The target is an HTH tetR-type domain-containing protein from Actinomycetes.

Target sequence: MDQRLARGARTRRRIARHGVDVASLEGLEGLSIGRLATDLRLSKSGVQTLFKTKENLQLAVAEAAREAFTEAVIRPAGTAPPGPPGRVPPGCAR

Starting antibody Fv: VH: EVQLVESGGGLVQPGGSLRLSCAASGYTINYYSTHWVRQAPGKGLEWVARVYKEIDDTSYNQKFKGRFTLSVDNSKNTAYLQMNSLRAEDTAVYYCARGLLQWWGQGTLVTVSS VL: DIQMTQSPSSLSASVGDRVTITCRSSQSLLHSDGKNYLHWYQQKPGKAPKLLIYTASKLQSGVPSRFSGSGSGTDFTLTISSLQPEDFATYFCSQYLELPFTFGQGTKVEIK

Computed backbone of the complex, before any changes:
């Protein structure tokens, strides 16, 4: 496996995870390649290369947010049981 | 839903140590940044430190000169602030907060006095 | 570090009054992405700060529309268009452009 591809994948995940932090306040619409690059001390062009478009960044962050929501599913308001309760988004059912 | 609950505050003598806890519920602490912010009596807010465990990123306010150490225990969904060599001027309410400081705990009071 | 300065330090007002609080930063809070990274908070005695406004002008979910934020660069304003009894509190601005995040000293809004 190419070490450059593996490093790129780790960096892409790092950016997407930080994007969840930002989107939790500003929404997916509020994501900014420039702000994420500044926050993580990465070049703007490097982040642009990894995602290519703002839409691809938004999709990656949405998937990471869905993962974070799944990790917290046992604690939703209204005390949903483990598994696919009515409060779990369809795509994140356990 | 999202809650942060600080604990571990109390009265401590100058030069002493204290460990504060920030227990998170309704989310997995590893996937968001956690900050500590303090407020001395009659004063404004002062940022202390941030940890973002998932991306291995930790930052401290230089004012505290390495006296404070921030850590995360994912198995307990809890962040910790270890405070050493405490001084009277460290007396404050200590808050933990998530993300870009949009979610705050209730705070825990630390009093440093003889 | 970016210094944040508020004015006034306190004010007295009646229910229904229009209240204006200003905040100045020692450096521009305008990022190259076109956004101003400034928060406004409300804090009541014994309580944690509550976020009202993010990116200088955006209302946080659940915050009444009588609150508004404006300004760009180094000069920012929080406006309460018609003060309500629950709005008597201390208000402060904060920059979140860069670490360390820094805060204004606060403006106490008291009942006349």
């Amino acid at each position: 496996m190419d070490q450059r591809l593996a490093r790129g994948a780790r960096t892409r995940r790092r950016i997407a995870r930080h994007g969840v932090d930002v989107a939790s306040l500003e929404g997916l619409e509020g994501l900014s390649i420039g702000r994420l690059a500044t926050d993580l001390r990465l070049s703007k062009s490097g982040v642009q290369t990894l995602f290519k478009t703002k839409e691809n960044l938004q999709l990656a962050v949405a998937e990471a947010a869905r993962e974070a929501f799944t990790e917290a599913v046992i604690r939703p308001a209204g005390t949903a049981p483990p598994g696919p309760p009515g409060r779990v988004p369809p795509g994140c059912a356990r | 839903e999202v809650q942060l609950v600080e604990s571990g505050g109390g009265l401590v003598q100058p030069g002493g140590s204290l460990r504060l806890s920030c227990a998170a519920s309704g989310y997995t602490i590893n996937y968001y940044s956690t900050h500590w912010v303090r407020q001395a009596p009659g004063k404004g807010l002062e940022w202390v430190a941030r940890v973002y465990k998932e991306i291995d990123d930790t930052s401290y306010n230089q004012k505290f000169k390495g006296r404070f150490t921030l850590s995360v225990d994912n198995s307990k969904n809890t962040a910790y602030l270890q405070m050493n060599s405490l001084r009277a001027e460290d007396t404050a309410v200590y808050y933990c907060a998530r993300g870009l400081l949009q979610w705050w705990g209730q705070g825990t009071l630390v009093t440093v006095s003889s | 570090d970016i210094q944040m300065t508020q004015s006034p330090s306190s004010l007295s007002a009646s229910v229904g009054d229009r209240v204006t609080i200003t905040c100045r930063s020692s450096q521009s809070l305008l990022h190259s992405d076109g956004k101003n990274y400034l928060h406004w908070y409300q804090q009541k005695p014994g309580k944690a700060p509550k976020l009202l406004i993010y990116t200088a002008s955006k209302l946080q979910s659940g915050v009444p529309s009588r609150f508004s934020g404006s300004g760009s660069g180094t000069d920012f304003t929080l406006t309460i268009s018609s003060l309500q009894p629950e709005d008597f509190a201390t208000y402060f601005c904060s920059q979140y452009l860069e670490l360390p995040f820094t805060f204004g000293q606060g403006t106490k809004v008291e009942i006349k």

Nothing here is measured: every structure and every effect on binding is a model's prediction.

## Variant 1

The substitutions are H:isoleucine 55 to glutamate and L:histidine 31 to aspartate. (H: and L: mark the antibody's heavy and light chains, each numbered sequentially; target residues have no prefix.) H:Ile55 rests against Arg14, while L:His31 touches Gly34 and Arg35 and hydrogen-bonds to Thr38.

Predicted binding after these changes is weaker. The antibody shifts, H:Glu55 meets Arg10 and Arg14 without forming salt bridges, and L:Asp31 has no lasting contact. Adding negative charge near arginines apparently cannot replace the lost ring.

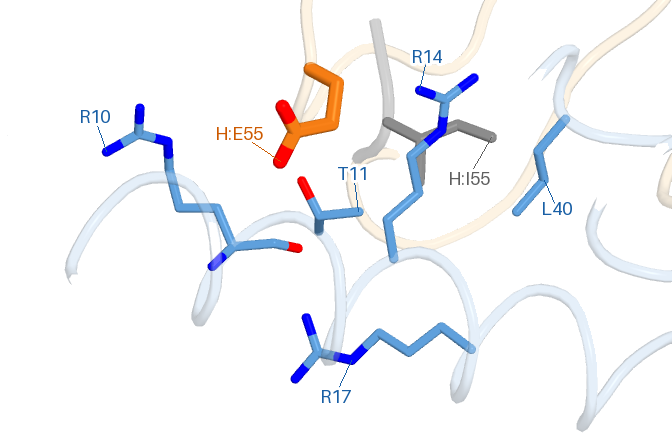
H:isoleucine 55 to glutamate near Arg10 and Arg14, with the old side chain gray, the new one orange and target residues blue. Here and below, any dashes link polar atoms that lie close in one sampled model; only those that persist from model to model count as bonds in the text.

## Variant 2

H:serine 33 to glycine accompanies L:tyrosine 37 to glutamine. The serine hydrogen-bonds to Asp21 through both backbone and side chain; the tyrosine lies against Arg35.

Predicted binding stays about level, so the starting design remains the reference, the best so far. In a shifted pose, H:Gly33 keeps only the backbone bond, while L:Gln37 adds a bond to Arg35. Gains and losses may cancel.

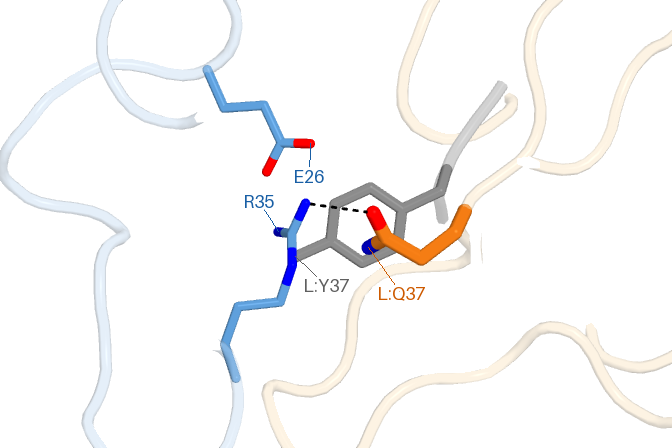
L:tyrosine 37 to glutamine, with Glu26 and Arg35.

## Variant 3

H:serine 33 to asparagine and L:histidine 31 to phenylalanine replace side chains that hydrogen-bond to Asp21 and Thr38, respectively.

This variant is predicted to associate more readily and becomes the reference. The pose moves, leaving H:Asn33 just grazing His18, while L:Phe31 covers Gly34, Arg35 and Thr38. A nonpolar ring plausibly suits the flat surface around a glycine, though neither substitution is tested alone.

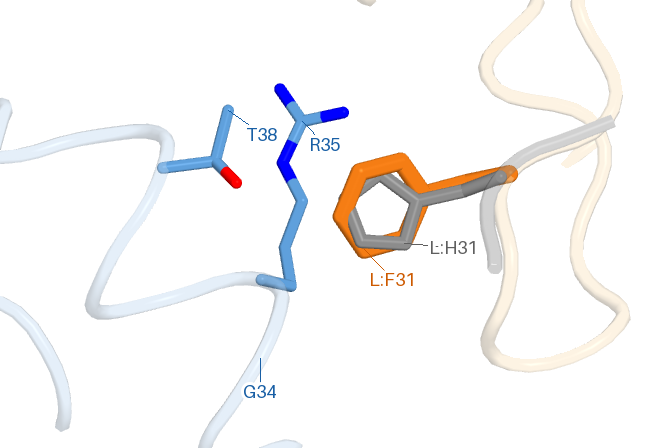
L:histidine 31 to phenylalanine, with Gly34, Arg35 and Thr38.

## Variant 4

Here L:tyrosine 54 to arginine joins L:tyrosine 96 to phenylalanine. The framework residue L:Tyr54 lies over Leu25 and Glu26 and bonds to Leu25's backbone. L:Tyr96 bonds to Arg35 through its own backbone.

In the model, the pair appears to compromise binding badly. Both hydrogen bonds survive, but L:Arg54 leaves Glu26 despite their opposite charges, and L:Leu97 loses its bond to Arg35. This patch may need a ring's shape more than a charge.

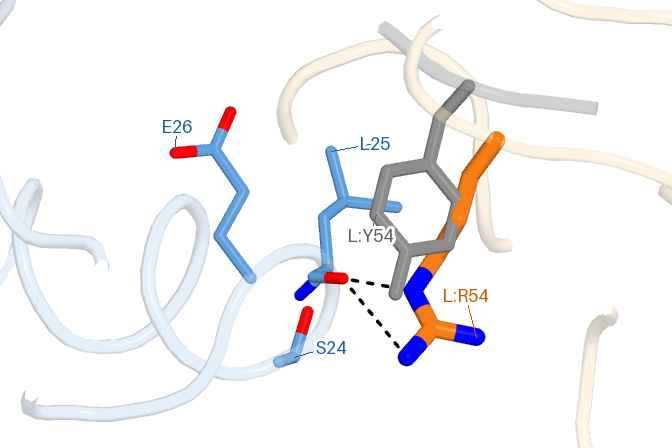
L:tyrosine 54 to arginine, with Ser24, Leu25 and Glu26.

## Variant 5

The changes are H:tyrosine 27 to alanine and L:leucine 97 to proline. The tyrosine has no stable target contact; the leucine's backbone hydrogen-bonds to Arg35.

With both made, predicted affinity drops sharply. The model cannot place the antibody reliably, so any explanation is tentative, but proline could distort the loop that holds Arg35.

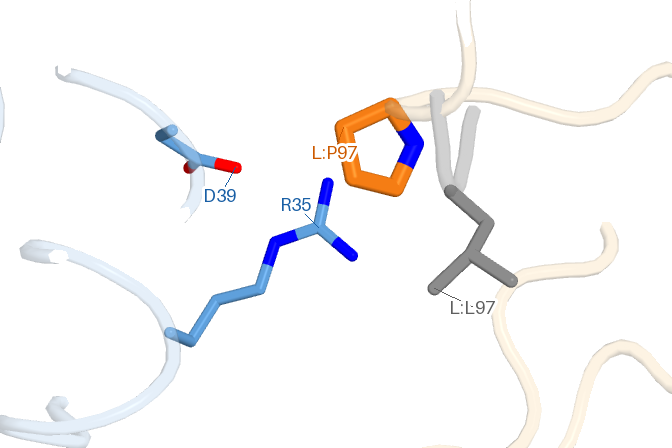
L:leucine 97 to proline, overlaid on the reference pose near Arg35 and Asp39.

## Variant 6

H:aspartate 57 to asparagine and H:arginine 98 to glycine alter residues that form salt bridges with Arg41 and Asp21, respectively.

Computed binding afterward is much weaker. Neither new residue keeps a steady hold on the target, and the antibody shifts. Losing two charge pairs at once is the likely cause.

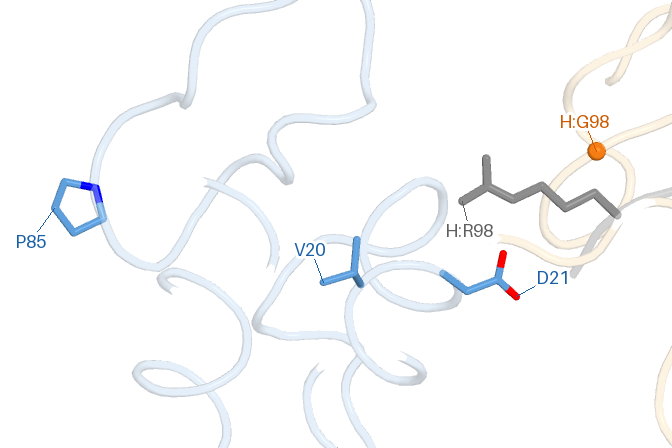
H:arginine 98 to glycine, with Val20 and Asp21.

## Variant 7

L:tyrosine 96 to asparagine and L:leucine 97 to valine change neighbors whose backbones both bond to Arg35.

Predicted binding goes down steeply, and no dependable pose emerges. Backbone bonds still rely on loop shape, which the original side chains may support.

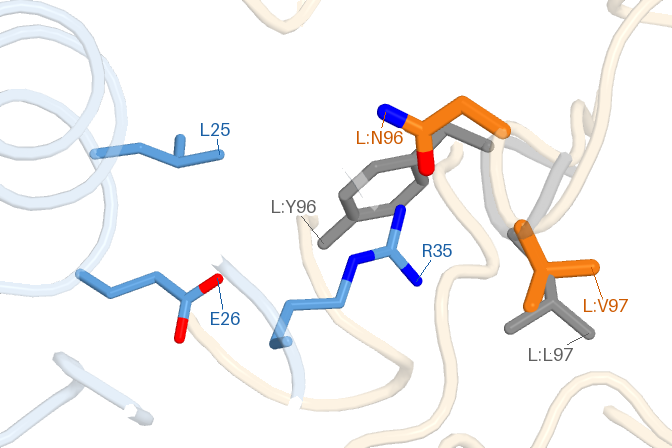
L:tyrosine 96 to asparagine and L:leucine 97 to valine, overlaid on the reference pose near Glu26 and Arg35.

## Variant 8

H:tyrosine 27 to aspartate comes with L:aspartate 33 to asparagine. H:Tyr27 has no regular target partner, while L:Asp33 touches and hydrogen-bonds to Ser32.

The variant is expected to associate less readily than the reference. L:Asn33 keeps the Ser32 contacts and H:Asp27 merely brushes Ala72, so local contacts explain little. A shift that separates H:Arg98 from Asp21 might contribute.

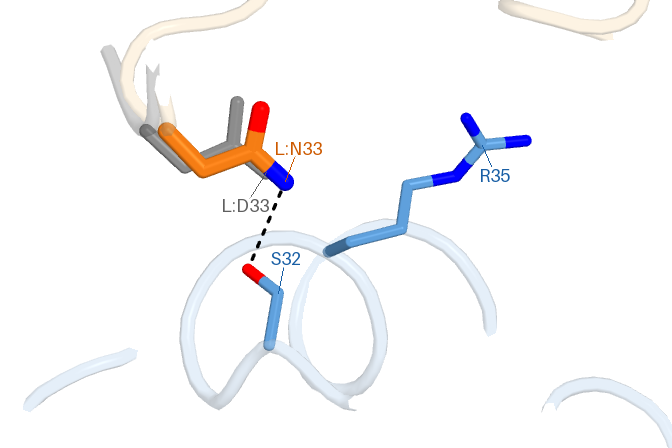
L:aspartate 33 to asparagine, with Ser32 and Arg35.

## Variant 9

This variant combines H:aspartate 57 to tryptophan with L:tyrosine 54 to arginine. The aspartate pairs with Arg41, and the tyrosine covers Leu25 and Glu26.

The combination appears to undermine modelled binding severely, and its pose is uncertain. Both variants carrying L:Arg54 fare poorly, although here the missing charge opposite Arg41 could matter as much.

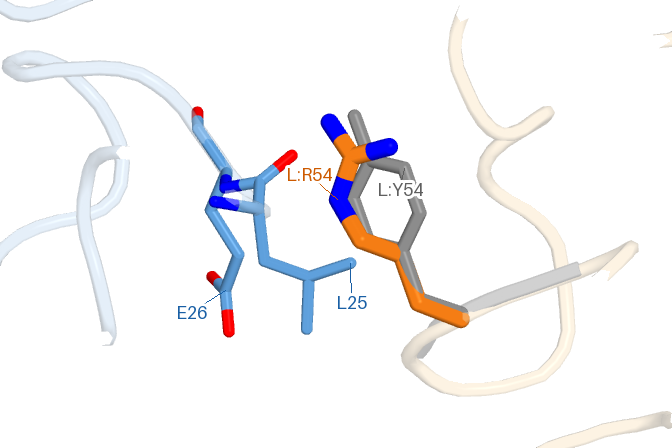
L:tyrosine 54 to arginine, overlaid on the reference pose near Leu25 and Glu26.

## Variant 10

H:glycine 26 to leucine and H:serine 59 to glutamate sit at the margins: the glycine makes no steady contact, and the serine only skims Arg41.

Where these are made, predicted affinity slips. H:Leu26 finds no partner. H:Glu59 forms a salt bridge with Arg41, but H:Asp57 loses its own, suggesting that the new acid only competes for the same arginine.

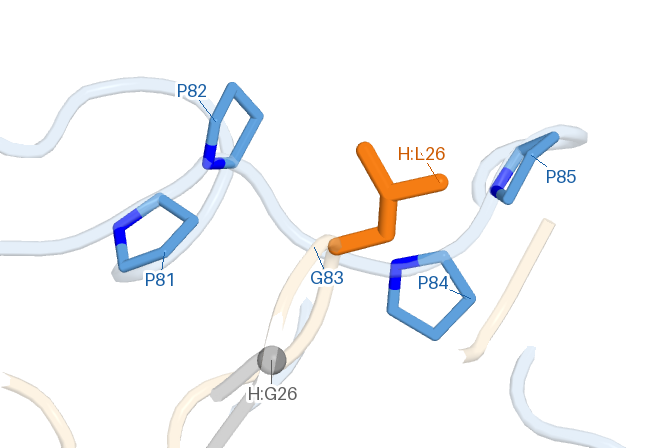
H:glycine 26 to leucine, with the target stretch from Pro81 to Pro85.

## Variant 11

Next come H:tyrosine 52 to phenylalanine and H:glycine 99 to serine. In the reference, the tyrosine leans on Arg14 and the glycine hardly reaches Asp21.

Predicted binding after the pair is stronger, making this the new reference. The antibody resettles with H:Phe52 against Arg17, His18 and Asp21, and H:Ser99 hydrogen-bonded to Asp21 and Ser24. H:Asn33 also bonds to Asp21. This network seems to outweigh the loss of H:Arg98's salt bridge, though the two substitutions' shares are unknown.

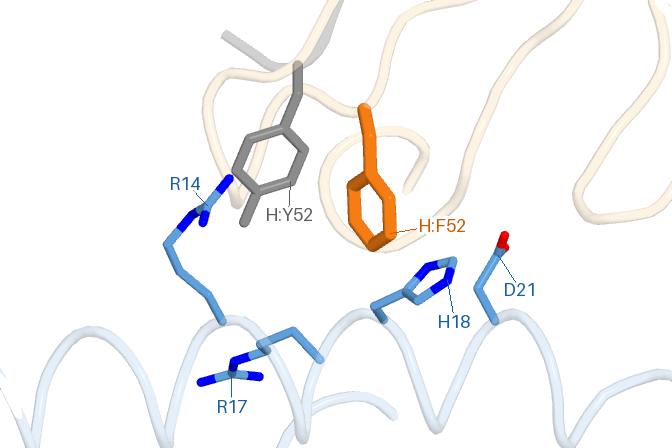
H:tyrosine 52 to phenylalanine, with Arg14, Arg17, His18 and Asp21.

## Variant 12

H:serine 99 to glycine is paired with L:lysine 35 to asparagine. The serine bonds to Asp21 and Ser24; the lysine makes a salt bridge with Glu26 and bonds to Gly30's backbone.

Expected binding falls a long way, with no trustworthy pose. Glycine has no hydroxyl and asparagine lacks lysine's reach and charge, so both target acids probably lose a partner.

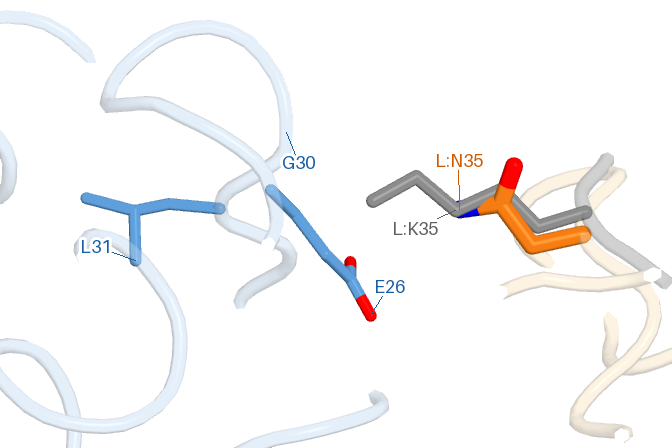
L:lysine 35 to asparagine, with Glu26, Gly30 and Leu31.

## Variant 13

The substitutions are H:asparagine 30 to serine and H:asparagine 33 to serine. H:Asn30 has no persistent contact, while H:Asn33 holds Asp21 by backbone and side chain.

The variant is predicted to associate more readily and takes over as the reference. H:Ser33, the starting residue, makes the same two bonds. Elsewhere, H:Gln102 gains a bond to Ser24's backbone as H:Trp103 leaves that residue. A smaller side chain may fit better beside Asp21, but the contacts give no clear explanation.

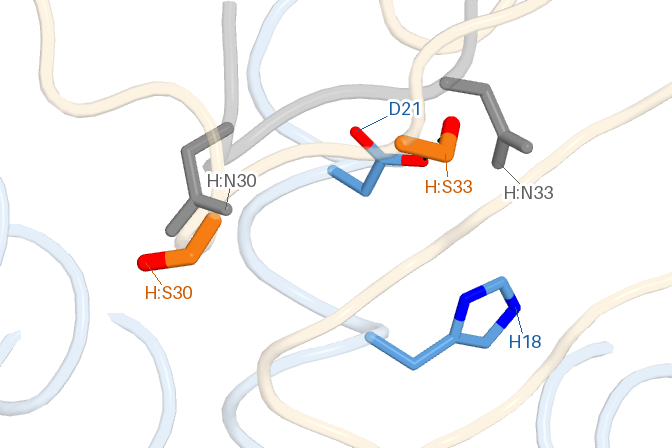
H:asparagine 33 to serine and H:asparagine 30 to serine, with His18 and Asp21.

## Variant 14

H:tyrosine 31 to lysine accompanies L:leucine 97 to tryptophan. The tyrosine spans Glu67, Ala68 and Glu71, and the leucine's backbone bonds to Arg35.

In the prediction, these appear to damage binding greatly. The pose changes, putting H:Lys31 near the positive Arg17, and L:Trp97 scarcely reaches Arg35. Charge repulsion, lost packing and the missing bond probably add up.

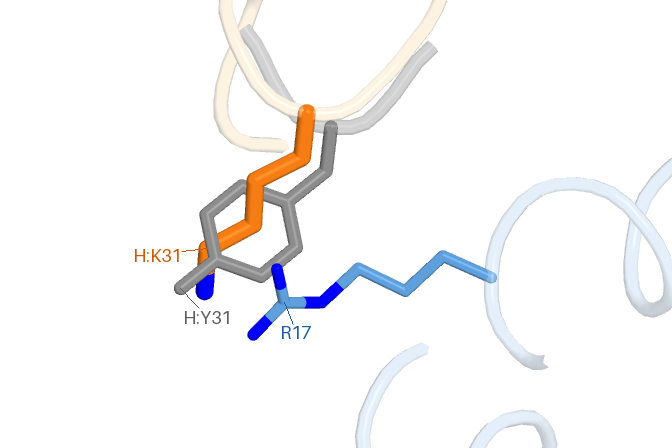
H:tyrosine 31 to lysine near Arg17, with the reference overlaid on the new pose.

## Variant 15

H:threonine 28 to glutamine and H:tyrosine 32 to glutamine replace residues resting on Glu71 and Val20, respectively.

With these in place, computed affinity declines. H:Gln28 only grazes Ala72 and Arg75, and H:Gln32 does the same at Asp21 and Ser24. Flexible, polar glutamine seems a poor replacement, especially against nonpolar Val20.

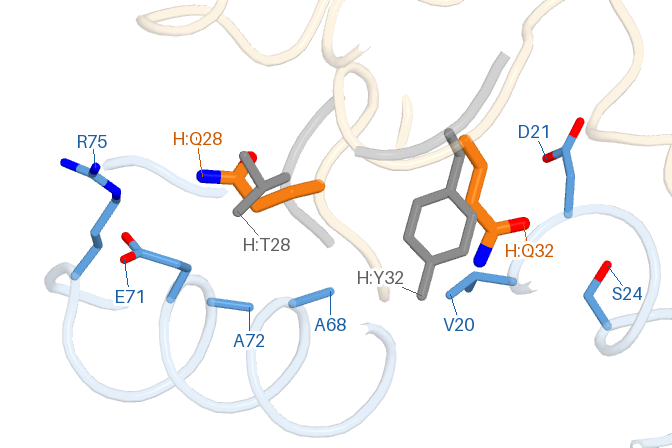
H:tyrosine 32 to glutamine and H:threonine 28 to glutamine, with Val20, Glu71 and nearby residues.

## Variant 16

H:tyrosine 31 to leucine and H:phenylalanine 52 to leucine exchange two rings. The first covers Glu67, Ala68 and Glu71, the second Arg17, His18 and Asp21.

Modelled binding after the exchange is weaker. H:Leu31 retains only Ala68, and H:Leu52 only His18. Leucine is hydrophobic too, but probably too small to span these helix surfaces.

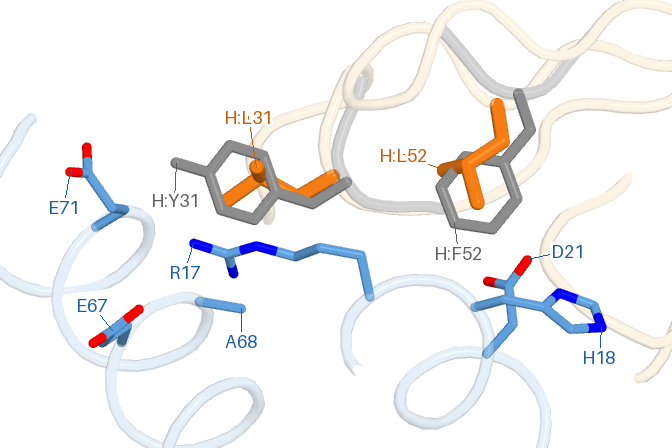
H:tyrosine 31 to leucine and H:phenylalanine 52 to leucine, with Ala68, His18 and their neighbors.

## Variant 17

H:aspartate 57 to tryptophan now joins H:glutamine 102 to tyrosine. The aspartate pairs with Arg41; the glutamine bonds twice to Ser24 and touches Leu25.

Predicted binding goes far down. H:Trp57 lies against His18, Asp39 and Leu40, and H:Tyr102 against Ser24 and Leu25. The added bulk apparently cannot repay the lost salt bridge and hydrogen bonds.

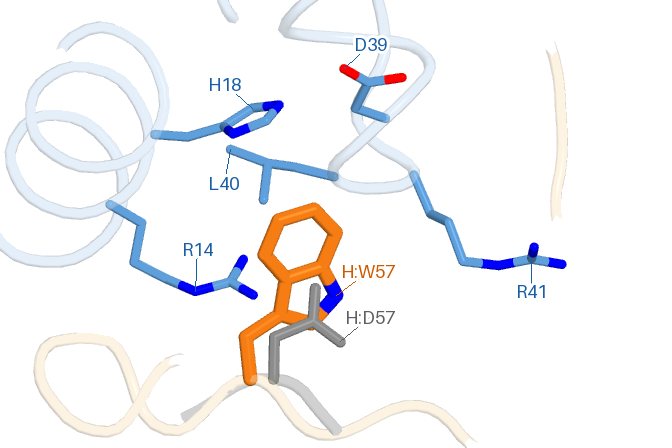
H:aspartate 57 to tryptophan, with His18, Asp39, Leu40 and Arg41.

## Variant 18

H:isoleucine 55 to glutamate comes with L:leucine 97 to tyrosine. The isoleucine nestles against Arg14 and Arg17, its backbone bonding to Arg14, while the leucine's backbone bonds to Arg35.

This variant is expected to associate far less readily than the reference. There is no reliable pose to interpret, but every variant altering either position loses ground, which suggests that the original aliphatic side chains fit well.

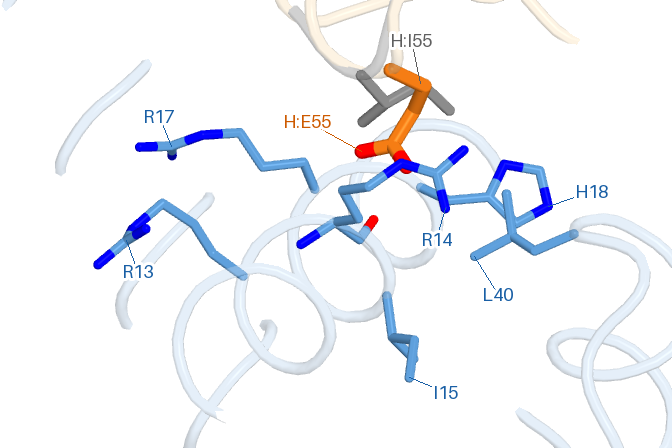
H:isoleucine 55 to glutamate, overlaid on the reference pose near Arg14 and Arg17.

## What the predictions favor

The best design is variant 13, predicted to bind far better than the start. It carries H:Ser30, H:Phe52, H:Ser99 and L:Phe31, with H:Ser33 restored.

Final sequence: VH: EVQLVESGGGLVQPGGSLRLSCAASGYTISYYSTHWVRQAPGKGLEWVARVFKEIDDTSYNQKFKGRFTLSVDNSKNTAYLQMNSLRAEDTAVYYCARSLLQWWGQGTLVTVSS VL: DIQMTQSPSSLSASVGDRVTITCRSSQSLLFSDGKNYLHWYQQKPGKAPKLLIYTASKLQSGVPSRFSGSGSGTDFTLTISSLQPEDFATYFCSQYLELPFTFGQGTKVEIK

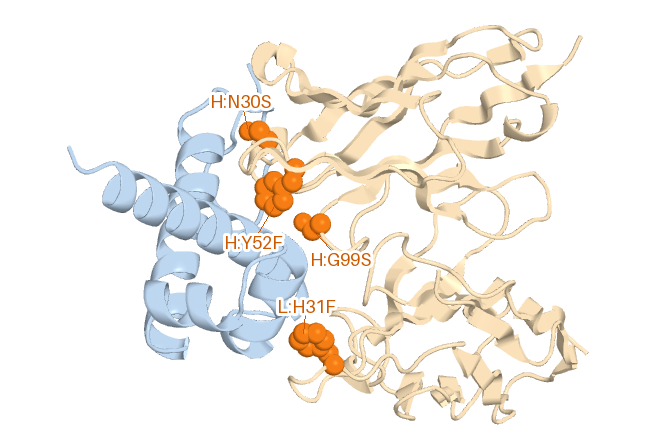
The final complex, with the target pale blue, the antibody pale orange and side chains that differ from the start as orange spheres.

Because substitutions come in pairs, preferences at single positions are inferences. The predictions favor small hydrogen-bonding residues around Asp21, namely H:Ser33 and H:Ser99, with H:Gln102 holding Ser24. They favor broad rings on the surrounding surfaces: H:Tyr31 at Ala68, H:Tyr32 at Val20, H:Phe52 at His18, L:Phe31 at Gly34 and L:Tyr54 at Leu25. H:Ile55 and H:Leu100 add aliphatic packing.

Three salt bridges complete the modelled interface: H:Glu54 to Arg17, H:Asp57 to Arg41 and L:Lys35 to Glu26. The loop carrying L:Tyr96 and L:Leu97, whose backbone holds Arg35, seems best left alone. The predictions argue against trading contact rings for charged or smaller side chains, replacing polar partners with bulk, and adding a charge merely because an opposite one lies nearby.